Questions and answers on a nanobody against a polyketide cyclase

The target is a polyketide cyclase from an unclassified Candidatus Omnitrophota bacterium.

Target sequence: MSNHYHFVTRWRMEGEAAVVYDLLTDPLHYERWWRGPMLKVQELKAPDERGLNQTVCFQMKGGRLPYSLKWESRCIELNKPYYFVSEVNGDFFGKGAWTFKQDGPWVDITFDWDVRVQKPAIRYFSFLLRLFFVANHNWVMRTWQESLHRELIKISRTGS

Starting nanobody, numbered sequentially along the chain: QVQLQESGGGLVQTGGSLRLSCKASGRTSSIYYMAWSRQAPGKQREFVASIFWKSGTAYYSGSVKGRFTVSRDNAKETVYLQMNDLKPEDSAVYYCAADLYYPGSSRSGDDVYWGRGTQVTVSS

Computed backbone of the complex, before any changes:
């Protein structure tokens, strides 16, 4: 039974790639602008001078079910403002990669989430549990997109 | 909170340059980003530029992009606006703003602090 999930999400919004990059790489301020299912964001290790090895612990609600997902994300590769890649371990194991491409006044944002779910009870349950994880992932990504867009508007139009 | 004090405004000819400064004091360690806005008589306040406090990444309105540069000096707790190739339509009171974040702060926009402004007048 596969516990592997590979999601590719694409967003397009008006803005600058460098601003989006900074919003997504500053997890200490997620509480300010992202009001989705995230229960806890805690930086465990600060980035080095190149921005690498920043390690952040995330804890997220399991939707309506009485569990949460907890994992650590470590930045292993980056090239601002084009991309950054994190290795994840915990309830998820694998990689998350953000890519940004400027297209005139628009930024195209891609998030590649390629992970195994390592909660044992979930690995042995039916296709209904898999559908739940897919639906929950899509909901999380939608709330993230909405929050990011709102914050971009605020930052780019302070005082207007 | 924070207190913001702008300086560097004045009278300048078209095509000239000015450099504005905004000194922050108080809870400056909580600054998330800083911004410049301006208001001409009889017009609504408009966004000019913003800068993330930690990264120094900046964003500009279309009307000033390529002519204005925002920068910051964290050690001096100061943000700057270098204004080049000034035009009469740049004449306005320029305001500095700081958006703060700390644990327990409310929504984005509730903790934005404003300076008193500095006048820039560009003559033809």

The structures and binding effects described here are plausible, but all are computed predictions, not measurements.

Problem: Tyr59, in the binder's CDR2, packs against the target's Glu16, Val19 and Ser156. Is the p.Tyr59His design predicted to be the better binder here?

Solution: No, it is predicted worse, so the starting design remains the current lead. His59 gains hydrogen bonds to the target's Glu16 and Ser156 and still packs on both, but contact with Val19 is gone. The binder's Ser50 also loses its hydrogen bond to the backbone of the target's Ile155. A likely reason is that the smaller, more polar histidine covers the greasy valine less well.

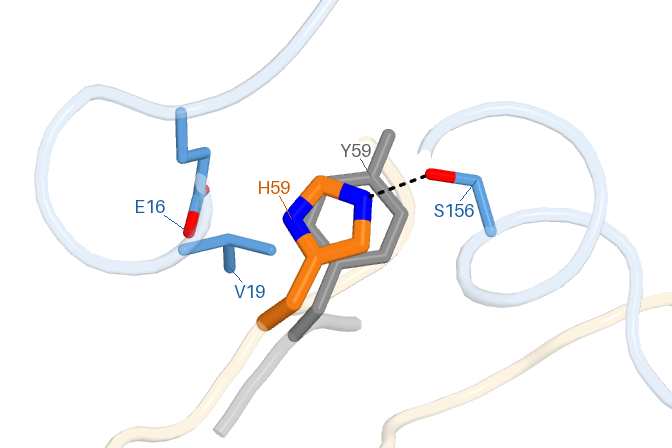
Close-up of p.Tyr59His, with the old side chain gray, the new one orange and the target's Glu16, Val19 and Ser156 blue. The close-ups each come from a single predicted structure, whose polar contacts are dashed; the discussion ignores those that don't recur across predictions.

Problem: Thr57, also in CDR2, packs on the target's Ala18, Val19 and Asp22 and hydrogen-bonds to Asp22 and Lys80. A colleague thinks the p.Thr57Asn design binds more poorly than the current lead. Is that so?

Solution: Yes, your colleague's view matches the prediction, and the drop is large. The lead is unchanged. The model gives no reliable placement for this variant, so its contacts cannot be read. Asparagine is polar and lacks threonine's methyl group, which probably suits the space beside Ala18 and Val19 poorly.

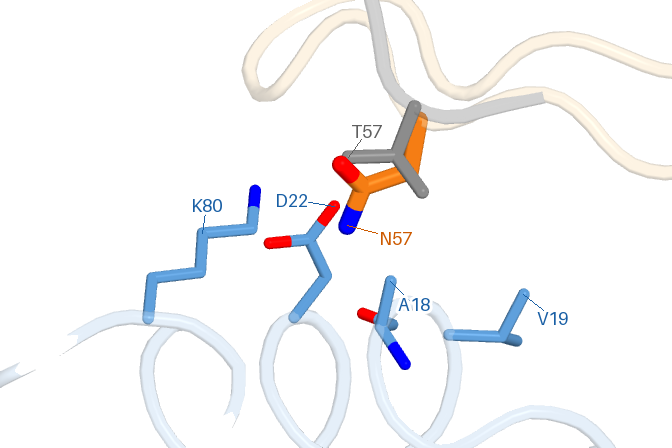
Close-up of p.Thr57Asn, the variant laid onto the earlier design's pose, with the target's Ala18, Val19, Asp22 and Lys80.

Problem: Two edits come together: p.Ser55Thr in CDR2 and p.Asp99Glu in CDR3. Ser55 hydrogen-bonds to the target's Asp22, and Asp99 forms a salt bridge with the target's Arg32. Does the pair reduce the binder's affinity?

Solution: No, predicted affinity seems to increase, and this design becomes the current lead. Thr55 keeps the hydrogen bond and also packs on Asp22. Glu99 keeps the salt bridge to Arg32 and adds one to the target's Lys154. Elsewhere in CDR3, Tyr101, Gly104 and Arg107 gain contacts with the target's Glu31, while Ser50 loses its hydrogen bond to Ile155. An extra methyl group and a longer acidic side chain plausibly help, but the two effects cannot be separated.

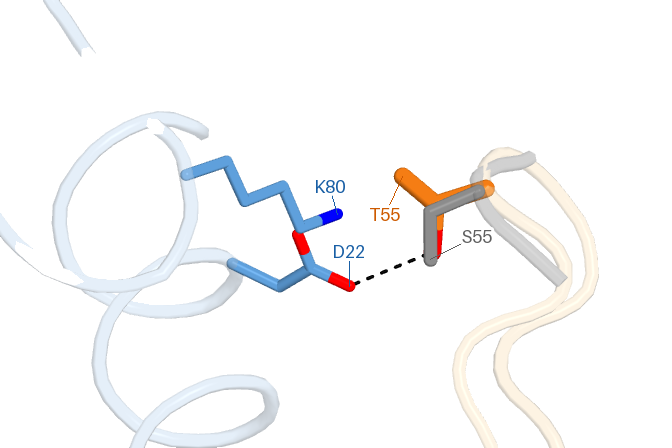
Close-up of p.Ser55Thr, with the target's Asp22 and Lys80.

Problem: Lys54, in CDR2, makes no steady contact with the target. Should p.Lys54Arg go into the affinity-maturation round?

Solution: Yes; it is predicted to boost binding, and it joins the current lead. Arg54 packs on the target's Asp26 and forms a salt bridge with it. Lysine carries the same positive charge, so charge alone is not the difference; arginine's larger, flatter charged group probably engages this aspartate better.

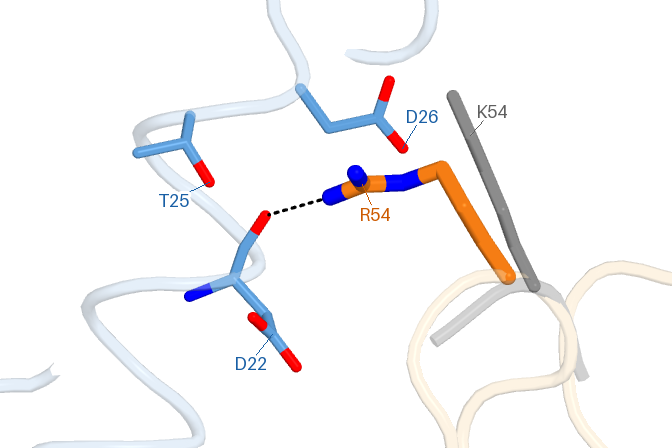
Close-up of p.Lys54Arg, with the target's Asp22, Thr25 and Asp26.

Problem: In the current lead, Ser108 of CDR3 packs on the target's Arg32, Trp33 and Lys154. Its side chain hydrogen-bonds to Arg32, Glu151 and Lys154, and its backbone to Arg32 and Lys154. Is the p.Ser108Gly design predicted to be the better binder?

Solution: No, it is predicted far worse, and the lead stays. Gly108 has only slight contact with the target's Arg32 and Arg35. New contacts from the binder's Tyr33 to Ile155 and Ser106 to Arg35 do not appear to compensate. Glycine has no side chain to offer the hydroxyl's hydrogen bonds, which is the likely reason.

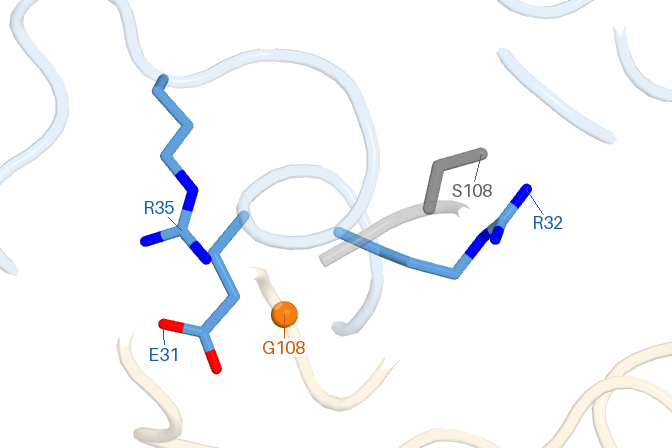
Close-up of p.Ser108Gly, the old binder laid onto the new pose, with the target's Glu31, Arg32 and Arg35.

Problem: Tyr33, in CDR1, hydrogen-bonds to the target's Thr158. Is it true, as a colleague suspects, that the p.Tyr33Phe design binds more poorly than the current lead?

Solution: Yes, the prediction agrees: binding is worse, and the lead is kept. Phe33 packs on Thr158 but no longer hydrogen-bonds to it. The binder's Phe47 also loses packing on Thr158, and Ser108 loses packing on Trp33. The simplest inference is that the missing hydroxyl matters, since the aromatic ring is still there.

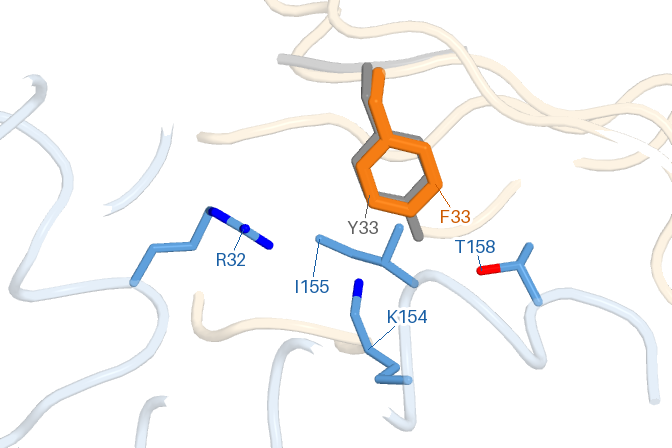
Close-up of p.Tyr33Phe, with the target's Arg32, Lys154, Ile155 and Thr158.

Problem: Arg107, in CDR3, hydrogen-bonds to the backbone of the target's Glu31, though it also sits near Arg35, a like charge. Does p.Arg107Trp reduce the binder's affinity for the target?

Solution: Yes, predicted affinity seems to decrease greatly; the lead does not change. Trp107 packs on the target's Arg32 and Arg35 and removes the like-charge pairing, but the hydrogen bond to Glu31 disappears. Nearby, Ser108 loses its hydrogen bonds to Arg32. Tryptophan's bulk may disturb that neighboring network.

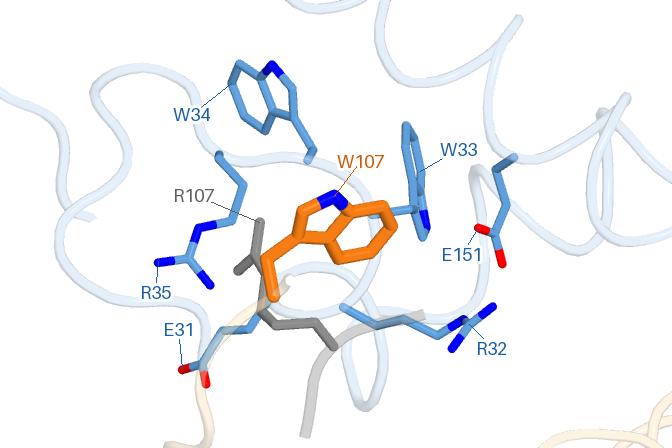
Close-up of p.Arg107Trp, with the target's Glu31, Arg32, Trp33, Trp34, Arg35 and Glu151.

Problem: In the current lead, Thr57 packs on the target's Ala18 and Val19 and hydrogen-bonds to Asp22 and Lys80. Should p.Thr57Ser go into the affinity-maturation round?

Solution: No; it is predicted to undermine binding badly, and the lead stands. Ser57 keeps both hydrogen bonds but loses the packing on Ala18 and Val19. Serine is threonine without the methyl group, so that small greasy contact probably counts for a good deal.

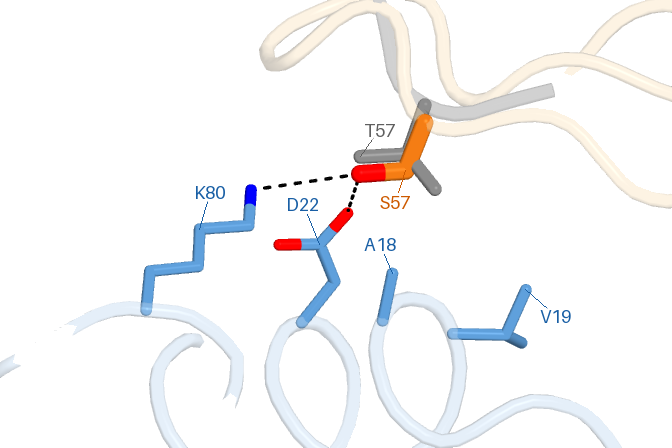
Close-up of p.Thr57Ser, with the target's Ala18, Val19, Asp22 and Lys80.

Problem: Tyr32, in CDR1, packs on the target's His29 and Arg32. Is the p.Tyr32Lys design predicted to be the better binder?

Solution: No, it is predicted far worse, so the lead is retained. The model does not settle on a dependable position for the variant, and no new contacts can be given. Lysine gives up the aromatic ring and brings a positive charge toward Arg32, which likely repels it.

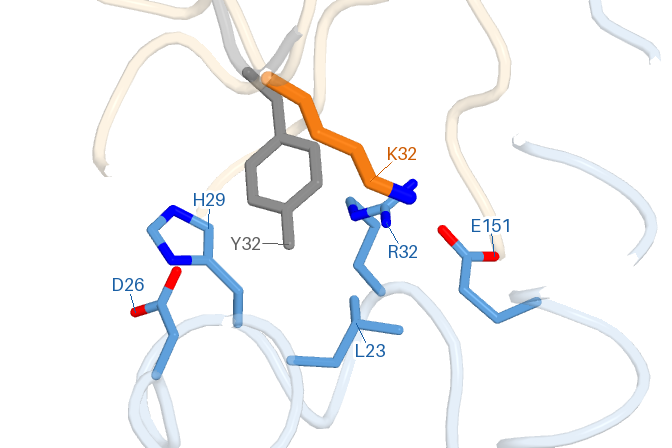
Close-up of p.Tyr32Lys, the variant laid onto the earlier design's pose, with the target's Leu23, Asp26, His29, Arg32 and Glu151.

Problem: p.Tyr33Arg and p.Ser108Asp are made together. Tyr33 hydrogen-bonds to the target's Thr158; Ser108 holds its network with Arg32, Trp33, Glu151 and Lys154. A colleague expects this design to bind more poorly than the current lead. Is that right?

Solution: Yes, the predicted loss is large, and the lead remains. Arg33 looks well placed: it hydrogen-bonds to Thr158 and to the backbone of Ile155, and packs on both. Asp108, however, only grazes the target's Arg35. The lost Ser108 network is a plausible cause, though this pair alone cannot prove it.

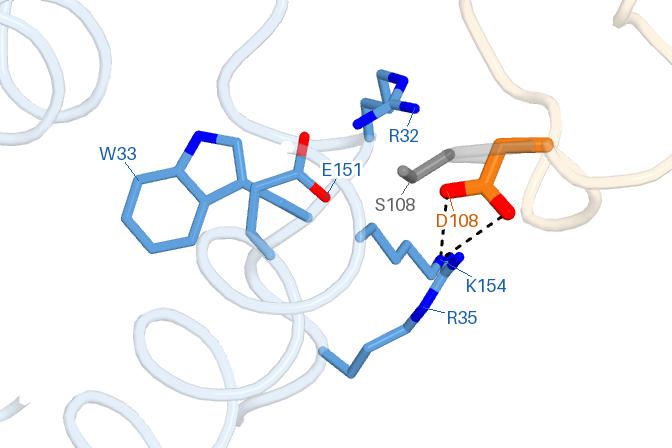
Close-up of p.Ser108Asp, with the target's Arg32, Trp33, Arg35, Glu151 and Lys154.

Problem: p.Tyr33Arg now comes with p.Tyr59His. Tyr33 hydrogen-bonds to the target's Thr158, and Tyr59 packs on Glu16, Val19 and Ser156. Do these edits reduce the binder's affinity?

Solution: No, predicted affinity seems steady, and with no gain the lead is not replaced. Arg33 keeps the hydrogen bond to Thr158 and packs on Ile155. His59 hydrogen-bonds to Glu16 and Ser156 and packs on both, as well as on Val19 and Ile155. Retained contact with Val19 may help this pair hold level.

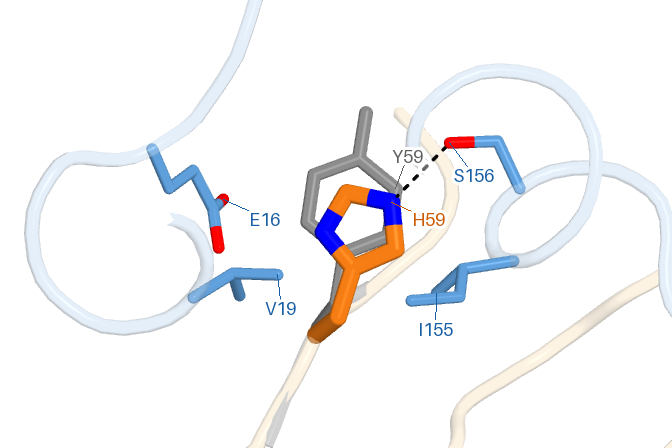
Close-up of p.Tyr59His, with the target's Glu16, Val19, Ile155 and Ser156.

Problem: p.Thr55Ser restores the starting residue and is joined by p.Tyr59His. Thr55 hydrogen-bonds to and packs on the target's Asp22; Tyr59 packs on Glu16, Val19 and Ser156. Should this pair go into the affinity-maturation round?

Solution: No; it is predicted to undermine binding severely, and the lead is untouched. Ser55 keeps its hydrogen bond but not its packing. His59 hydrogen-bonds to Glu16 and Ser156 and packs on Glu16 and Val19. The binder's Phe47 loses contacts with Thr158 and Ser160, and Arg54 no longer packs on Asp26. These scattered losses fit the result, but neither edit can be singled out.

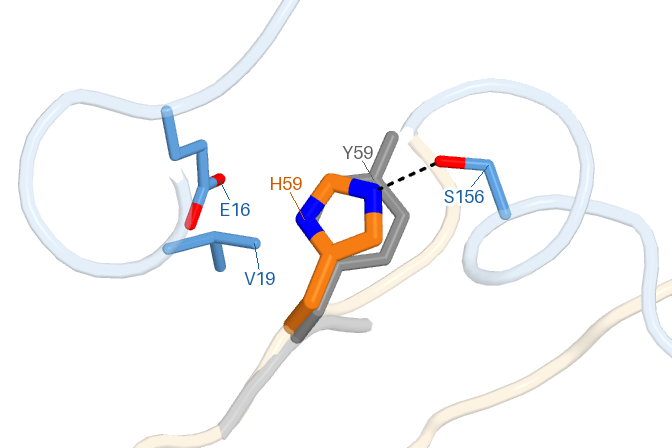
Close-up of p.Tyr59His, with the target's Glu16, Val19 and Ser156.

Problem: p.Tyr59His is paired with p.Asp110Ser in CDR3. Tyr59 packs on the target's Glu16, Val19 and Ser156, whereas Asp110 has no steady target contact. Is this design predicted to be the better binder?

Solution: No, it is predicted far worse; the lead holds. His59 hydrogen-bonds to Glu16 and packs on Ser156, losing Val19. Ser110 touches nothing steadily either, yet Ser108 loses its hydrogen bonds to Arg32 and Phe47 its backbone hydrogen bond to Ser160. The contacts do not show which edit causes this.

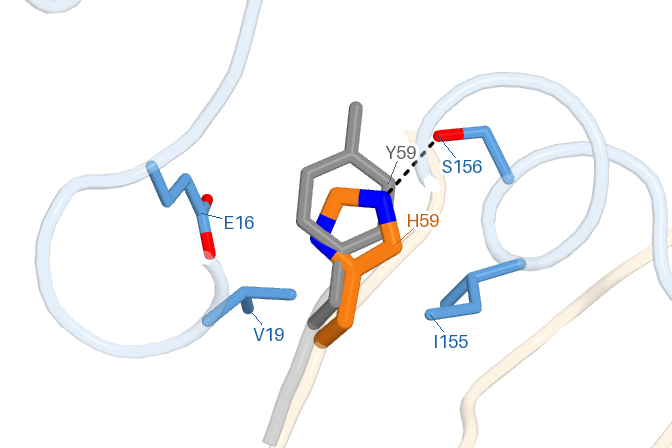
Close-up of p.Tyr59His, with the target's Glu16, Val19, Ile155 and Ser156.

Problem: p.Ala58Thr and p.Tyr59His are neighbors in CDR2. Ala58 makes no steady target contact; Tyr59 packs on the target's Glu16, Val19 and Ser156. Is a colleague right that the design binds more poorly than the current lead?

Solution: Yes, it is predicted worse, and the lead carries on. Thr58 adds only faint contact with Glu16 and Val19. His59 hydrogen-bonds to Glu16 and packs on Glu16 and Ser156, again without Val19. Tyr33 gains a hydrogen bond to Lys154, but Phe47 loses its own to Ser160. Weaker cover over Val19 is a reasonable, unproven explanation.

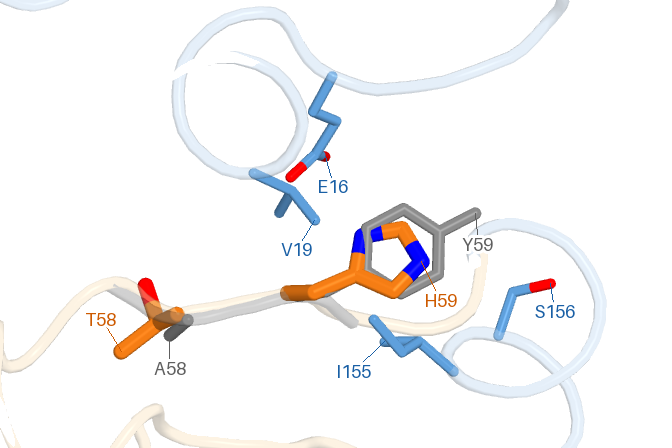
Close-up of p.Tyr59His and p.Ala58Thr, with the target's Glu16, Val19, Ile155 and Ser156.

Problem: p.Tyr32Arg in CDR1 is combined with p.Arg54Tyr in CDR2. Tyr32 packs on the target's His29 and Arg32; Arg54 packs on Asp26 and forms a salt bridge with it. Does the pair reduce affinity?

Solution: Yes, predicted affinity seems to fall sharply, and the lead is kept. The variant has no trustworthy modelled placement. Arg32 in the binder would face the target's own Arg32, and Tyr54 cannot form the salt bridge to Asp26; both probably hurt, in unknown proportion.

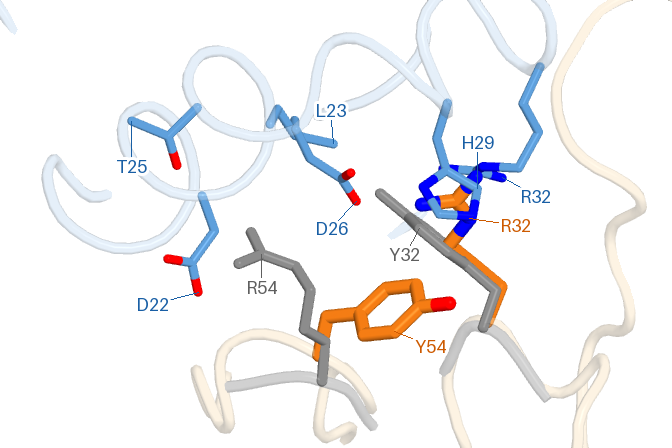
Close-up of p.Tyr32Arg and p.Arg54Tyr, the variant laid onto the earlier design's pose, with the target's Asp22, Leu23, Thr25, Asp26, His29 and Arg32.

Problem: p.Tyr59His is combined with p.Ser108Asp. Tyr59 packs on the target's Glu16, Val19 and Ser156; Ser108 bonds with Arg32, Glu151 and Lys154 and packs on Arg32, Trp33 and Lys154. Should the pair go into the affinity-maturation round?

Solution: No; it is predicted to undermine binding greatly, and the lead is unchanged. Asp108 forms a salt bridge with the target's Arg35, but the serine's contacts are gone. His59 hydrogen-bonds to and packs on Glu16 and Ser156, without Val19. One new salt bridge apparently does not repay these losses, though the edits' shares are unknown.

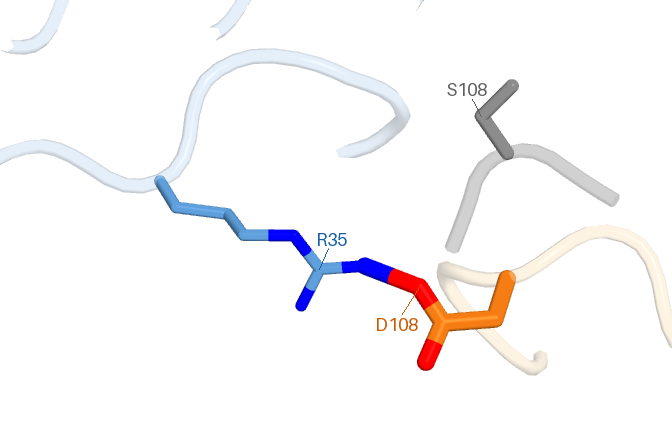
Close-up of p.Ser108Asp, the old binder laid onto the new pose, with the target's Arg35.

The overall best is therefore the starting nanobody with p.Ser55Thr, p.Asp99Glu and p.Lys54Arg, predicted to bind far better than the start. In its final model, Glu99 keeps the salt bridge to the target's Arg32, but the one to Lys154 is not seen.

Final sequence: QVQLQESGGGLVQTGGSLRLSCKASGRTSSIYYMAWSRQAPGKQREFVASIFWRTGTAYYSGSVKGRFTVSRDNAKETVYLQMNDLKPEDSAVYYCAAELYYPGSSRSGDDVYWGRGTQVTVSS

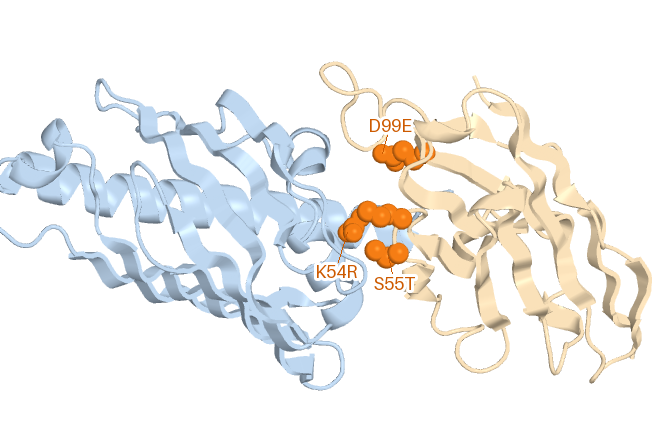
The whole final complex, target pale blue and binder pale orange, with the side chains that differ from the start as orange spheres.

What does this target want from a binder? In CDR2, the predictions favor Thr57, whose methyl group meets Ala18 and Val19 while its hydroxyl serves Asp22 and Lys80; both serine and asparagine do badly. They favor arginine at 54 to pair with Asp26. Tyrosine at 59 is the safer choice for covering Val19: histidine never improves on it, though alongside Arg33 it breaks even.

In CDR1, position 32 wants an aromatic side chain against His29 and Arg32, and positive charge there is best avoided, with the caution that arginine was tried only alongside another edit. Position 33 wants a group that can hydrogen-bond to Thr158: tyrosine does this, phenylalanine cannot, and arginine may be tolerated.

In CDR3, small, polar Ser108 suits the pocket formed by Arg32, Trp33, Glu151 and Lys154; glycine offers too little, and aspartate fares badly in both pairs that include it. Arg107 is favored over bulky tryptophan. An acidic residue at 99 suits Arg32, and glutamate with Thr55 is predicted to improve on the original pair, although which of the two matters more remains open.